Student: The target is a PPOX class F420-dependent oxidoreductase from Actinomycetes: MTATTDEELERLGAATYVSLTTFRRDGRAVATPVWASREADALWVWTEAGSGKVKRLHHDSRVLLAPCDARGRLQGAHVEGTARVSSAPEDLERVTRLHAAKYRLAFHAWRTLGRLVRGLPEYVAVEITLP

The starting nanobody is: EVQLVESGGGLVQPGRSLTLSCAASGFDGENYQTTWYRQAPGKQRELVAFIIATYTKYADSVKGRFTISRDNAKNSIYLQMNSLRPEDTALYYCAANDAYENNPSDDVIYWGQGTQVTVSS

The predicted pose of the binder on its target:
Amino acid sequence: MTATTDEELERLGAATYVSLTTFRRDGRAVATPVWASREADALWVWTEAGSGKVKRLHHDSRVLLAPCDARGRLQGAHVEGTARVSSAPEDLERVTRLHAAKYRLAFHAWRTLGRLVRGLPEYVAVEITLP
Amino acid sequence: EVQLVESGGGLVQPGRSLTLSCAASGFDGENYQTTWYRQAPGKQRELVAFIIATYTKYADSVKGRFTISRDNAKNSIYLQMNSLRPEDTALYYCAANDAYENNPSDDVIYWGQGTQVTVSS
């Protein structure tokens, strides 16, 4: 891992929200603010299995990442990444542990609301690596 | 409402340069993707280049020859086309879409009318 890649992972891992851009088959970009947590050489995202971003990642694993606010307003430059979608229990445990540590009460409130109101939807982990 | 007006097309000899302009109005957000597409008669429309904020991407066929850029003061997007070839002959379109997934308009594409580029000796 290069020093530039480590600096970008540090920048993205420190941001409360990251704009995650995925691509449609015709090349059109779709951006969503997400929570992201860094561990070692990767960023981890926890998102619903049935979401549009997961569907797009199944046919195009390229992503763009940039720090943003909760509304998706960009706060820095984009970097390219590659995403791996996983439903493996160890990856789900990893991302939920990382989010619990980073987002604390907000993460627990979100999970509690989902369980009480809707039942838990199926979630996946997304591991994002930079070049 | 978003409106896009292209200009700068014309007839040029191979090896020459052209700059296409896309004057945009009604944009309200920095996450708009602006894309240049082209379509030659009888061919499928293809993506040439796009820009989101400062990030740019190009089709392989134009890398190193074409440059997309934005002038925020003029609300304009440019496509600088260098070393033009006969196969670059096409109707060039500027298009824009809001990239935000949770925005109801994220499936809406705004199109310009197109500007013809003809590269012929």

How does it sit, numbering each chain sequentially?

Tutor: Every structure and outcome here comes from prediction, with no laboratory measurement behind it. In CDR1, Gln33 hydrogen-bonds to the backbone of target Gly27 and Ala29. In CDR2, Phe50 rests on target Phe23, and Tyr55 on target Leu64, His78 and Glu80. In CDR3, Ala99 and Glu101 pair backbone to backbone with the target strand at Ala31, while Ile109 lies against target Arg28.

Student: What does Ile52Thr in CDR2 do?

Tutor: This variant is predicted to bind more weakly than the start. Ile52 only grazes target Ala29, Leu64 and His78, yet with threonine no reliable pose emerges. A smaller, polar side chain may suit that largely nonpolar patch less well.

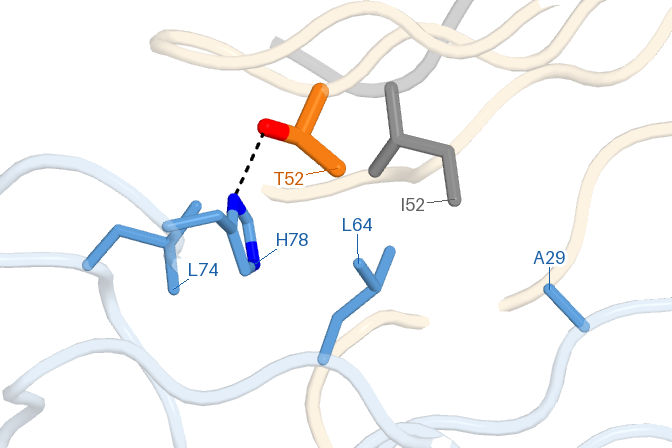
Ile52Thr, with the old side chain gray, the new one orange, and target Ala29, Leu64, Leu74 and His78 blue. Only one of the repeated predictions is pictured each time, with dashes for its possible hydrogen bonds; only those that persist from model to model count as bonds in the text.

Student: And Gln33Leu with Ile109Phe?

Tutor: Predicted affinity is lower. Leucine cannot make glutamine's side-chain hydrogen bonds, and phenylalanine adds bulk where isoleucine met target Arg28. The variant's placement is uncertain, and either mutation could be responsible.

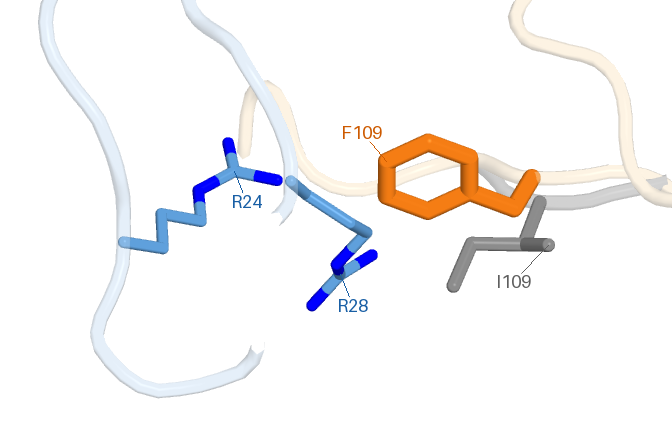
Ile109Phe, overlaid on the earlier pose, with target Arg24 and Arg28.

Student: What about Phe50Met with Ala99Gly?

Tutor: The pair is expected to reduce affinity. Methionine removes the ring that met target Phe23, and glycine may loosen the backbone pairing with target Ala31. Without a dependable pose, both explanations are tentative.

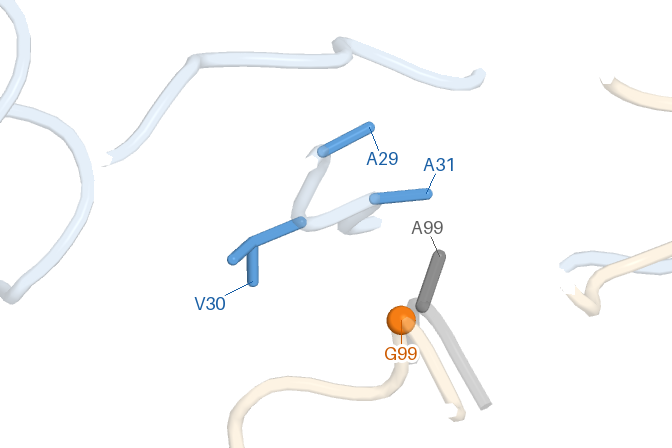
Ala99Gly beside target Ala29, Val30 and Ala31.

Student: How does Ile109Glu fare?

Tutor: It is predicted to diminish binding. Glutamate might seem a natural partner for target Arg28, but no convincing complex forms. Perhaps this spot prefers nonpolar contact along the arginine's side chain.

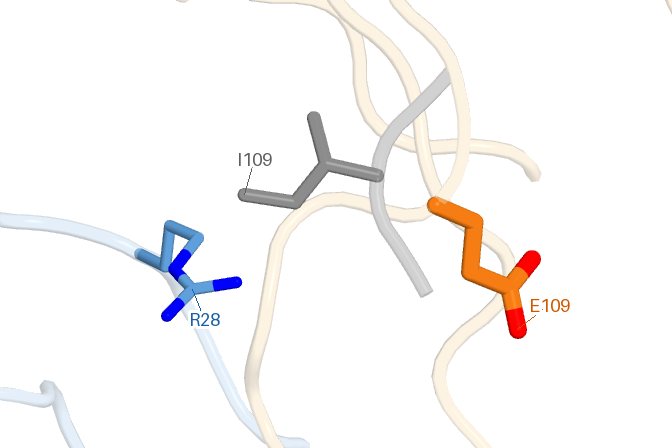
Ile109Glu, overlaid on the earlier pose, with target Arg28.

Student: And Lys57Ile in CDR2?

Tutor: Predicted affinity is lower, so the start remains the best design so far. Lys57 sits near the like charge of target Arg62, yet removing that charge leaves the pose unresolved. A long, polar side chain may matter more than the repulsion.

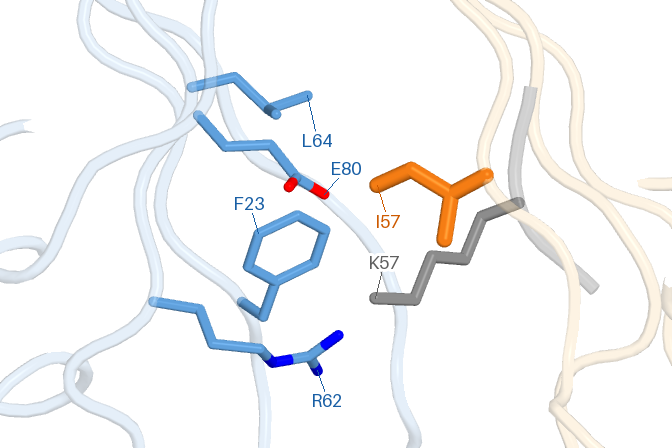
Lys57Ile among target Phe23, Arg62, Leu64 and Glu80.

Student: What happens with Glu30Asp in CDR1?

Tutor: It is predicted to bind more tightly and becomes the best design so far. The shorter acid still leans on target Leu74 but loses the hydrogen bond to its backbone. Binder Glu101 also trades a hydrogen bond with target Thr32 for packing. These contacts do not readily explain the gain.

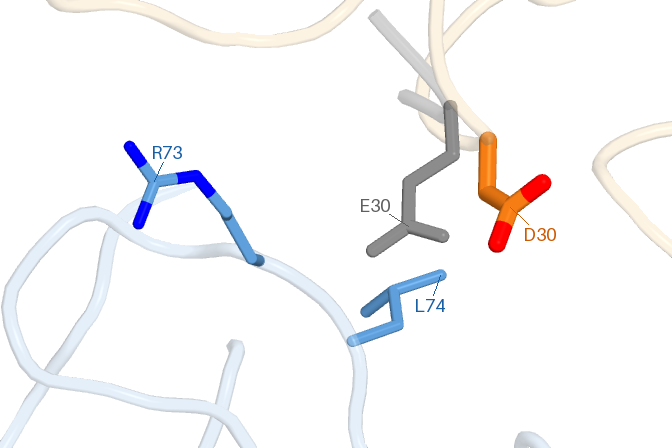
Glu30Asp beside target Arg73 and Leu74.

Student: What about adding Tyr100Asn and Asp106Ala in CDR3?

Tutor: Predicted affinity is much higher, and both carry forward. Tyr100 lay against target Pro33, Arg71 and Gly72 and hydrogen-bonded to the Arg71 backbone; asparagine keeps that bond with less bulk. Asp106 only brushed target Arg24, and alanine makes no lasting contact. Salt bridges from binder Glu101 and Asp107 to target Arg56 and Arg24, respectively, disappear. The loop may settle more comfortably, but neither mutation can be credited alone.

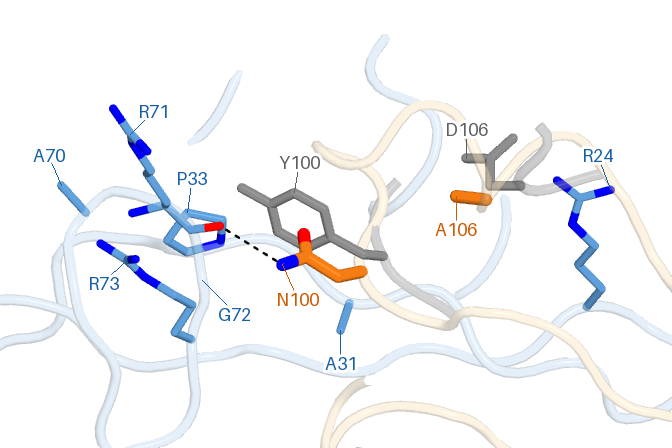
Tyr100Asn and Asp106Ala with target Arg24, Pro33, Arg71, Gly72 and nearby residues.

Student: And Asn100His?

Tutor: This variant is predicted to bind far more weakly, so asparagine stays. Histidine loses the hydrogen bond to the target Arg71 backbone and merely skims Ala31, Arg71 and Gly72. The salt bridges just mentioned return, suggesting they matter less than a good fit against this target loop.

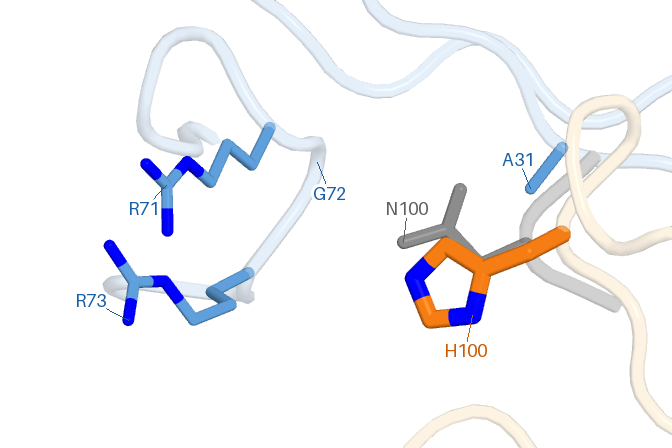
Asn100His near target Ala31, Arg71, Gly72 and Arg73.

Student: What do Asn31Asp and Gln33Arg do together?

Tutor: They are expected to reduce affinity sharply. Asn31 touched target Leu74, while Gln33 bonded to the target backbone and lay against Arg28 and Ala29. Arginine could crowd that site and repel target Arg28, but there is no trustworthy pose, and the new acid may contribute too.

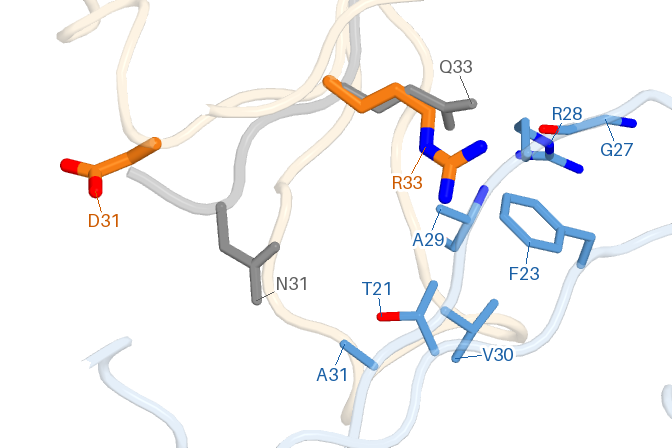
Asn31Asp and Gln33Arg, overlaid on the earlier pose, with target Thr21, Phe23 and Gly27 through Ala31.

Student: What if Asp30Glu restores the original residue?

Tutor: Predicted affinity is essentially unchanged, and Asp30 stays. Glutamate makes only glancing contact with target Leu74, where aspartate packed. Aspartate's earlier advantage apparently depends on the surrounding sequence.

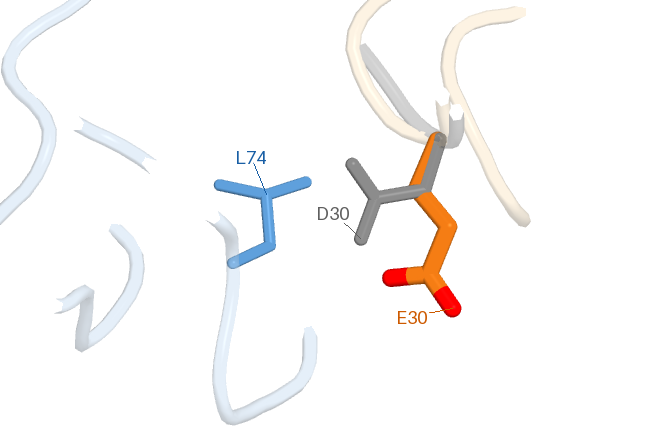
Asp30Glu beside target Leu74.

Student: And Asp30Ser with Ile109Ala?

Tutor: The combination is predicted to diminish binding and is dropped. Serine still meets target Leu74, but alanine no longer holds target Arg28. Binder Asn97 also loses that arginine, and binder Tyr55 loses its hydrogen bond to target Glu80. Reduced packing around Arg28 is a plausible cause, though the mutations are not separated.

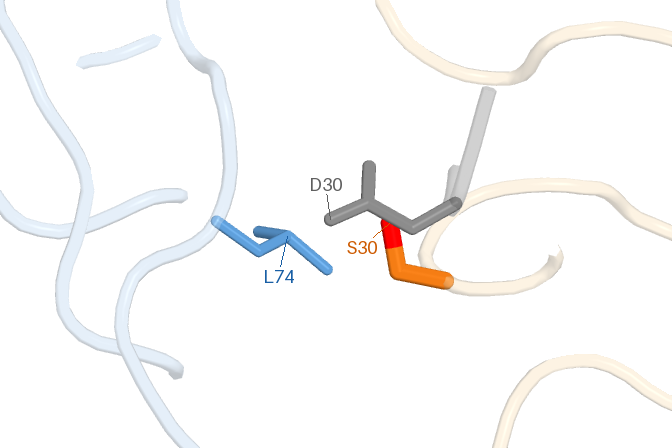
Asp30Ser beside target Leu74.

Student: How about Gln33Trp with Ala99Phe?

Tutor: Predicted affinity is far lower. Both original residues fit against target Ala29 and hydrogen-bond to nearby target backbone. Large rings probably cannot fit so close to the strand, although the variant cannot be placed with confidence.

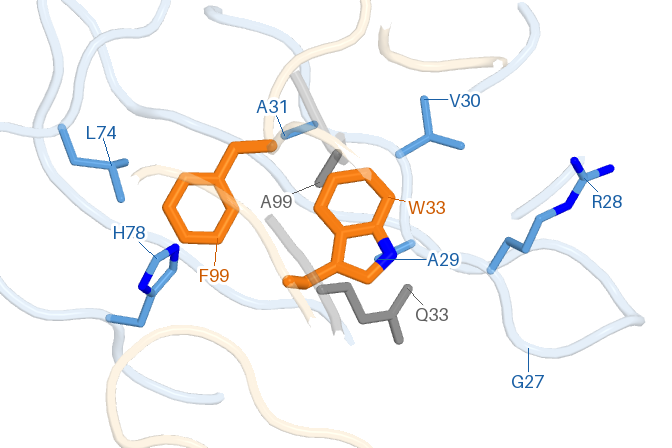
Gln33Trp and Ala99Phe with target Gly27 through Ala31, Leu74 and His78.

Student: What about Asn31Tyr with Lys57Arg?

Tutor: They are expected to enhance affinity, giving a new best design so far. Where Asn31 touched only target Leu74, tyrosine also covers Ala31 and His78 and hydrogen-bonds to Thr21 and His78. Arg57 swaps lysine's salt bridge with target Glu80 for one with Asp60, and lies against target Phe23 and Arg62 despite the like charge. Both broaden the interface, so either or both may help.

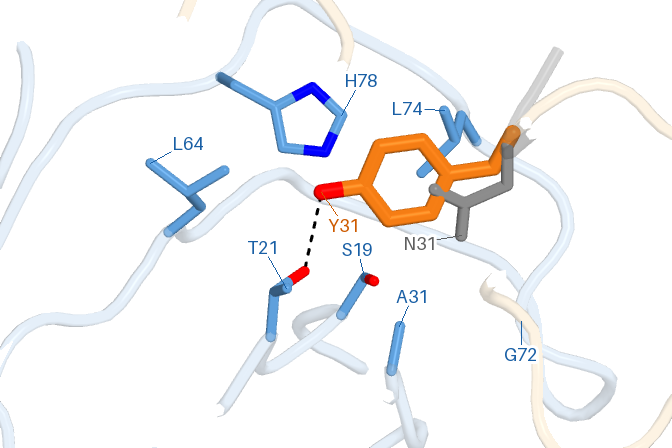
Asn31Tyr among target Ser19, Thr21, Ala31, Leu64, Gly72, Leu74 and His78.

Student: And Asn100Asp?

Tutor: It is predicted to bind much more weakly. In the best design so far, Asn100 hydrogen-bonds to the backbone of target Arg71 and Gly72. Aspartate loses those bonds and scarcely reaches target Ala31, while binder Tyr31 switches hydrogen-bond partners. The shapes are similar, so the likely difference is that asparagine's amide can donate to backbone carbonyls and a carboxylate cannot.

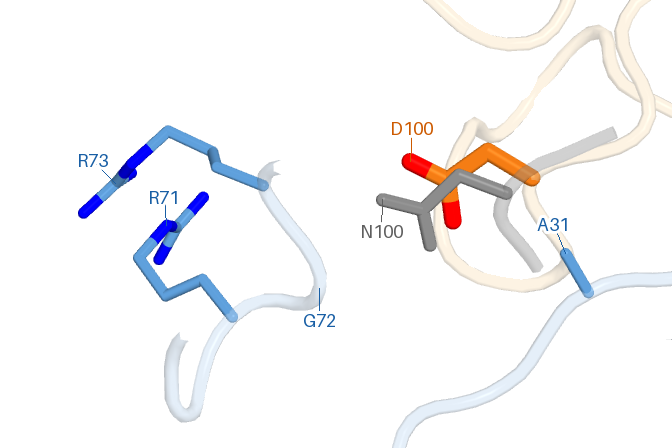
Asn100Asp near target Ala31, Arg71, Gly72 and Arg73.

Student: What do Ile52Leu and Asn102Gly do?

Tutor: Predicted affinity is lower, so neither is kept. Leucine sits more closely against target Leu64, but glycine in CDR3 gives up Asn102's hydrogen bond to the target Arg71 backbone, and binder Asp30 lets go of target Leu74. Those losses may outweigh the added packing.

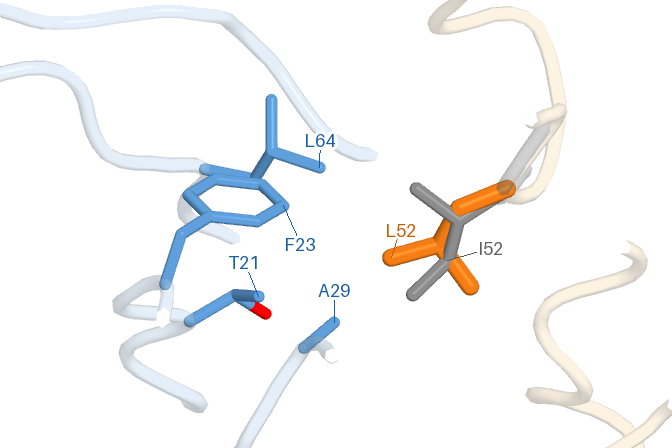
Ile52Leu with target Thr21, Phe23, Ala29 and Leu64.

Student: Which design ranks highest overall?

Tutor: The one carrying Glu30Asp, Asn31Tyr, Lys57Arg, Tyr100Asn and Asp106Ala. It has a confidently modelled interface and is predicted to bind far more tightly than the start: EVQLVESGGGLVQPGRSLTLSCAASGFDGDYYQTTWYRQAPGKQRELVAFIIATYTRYADSVKGRFTISRDNAKNSIYLQMNSLRPEDTALYYCAANDANENNPSADVIYWGQGTQVTVSS

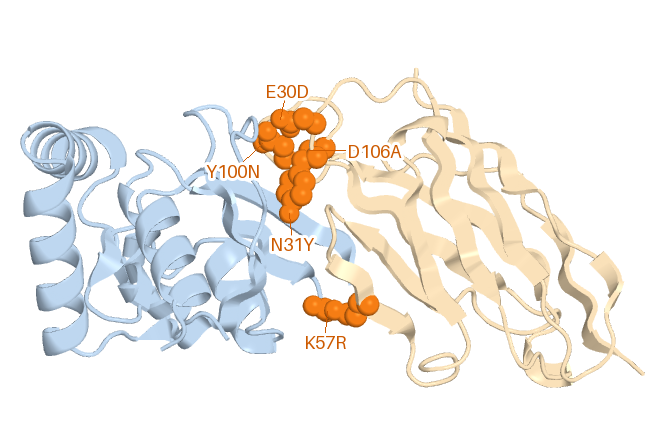
The final complex, with the target pale blue, the binder pale orange and side chains that differ from the start as orange spheres.

Student: So what does this target want from a binder?

Tutor: The predictions favor hydrogen bonds to its exposed backbone: from binder Gln33 to target Gly27 and Ala29, from the main chain of binder Ala99 and Glu101 to target Ala31, and from binder Asn100 and Asn102 to the target loop around Arg71. The case for a compact, neutral amide is clearest at position 100, where histidine and aspartate each cost heavily.

Around those bonds, they favor a binder with Tyr31 reaching target Thr21 and His78, aromatic rings at 50 and 55 over target Phe23, a long positive side chain at 57, and isoleucine at 52 and 109. Position 30 is more forgiving, and CDR3 salt bridges appear dispensable.

They argue against threonine at 52, isoleucine at 57 and glutamate at 109. Replacing Gln33 or Ala99 also looks unfavorable, though that evidence comes only from paired mutations.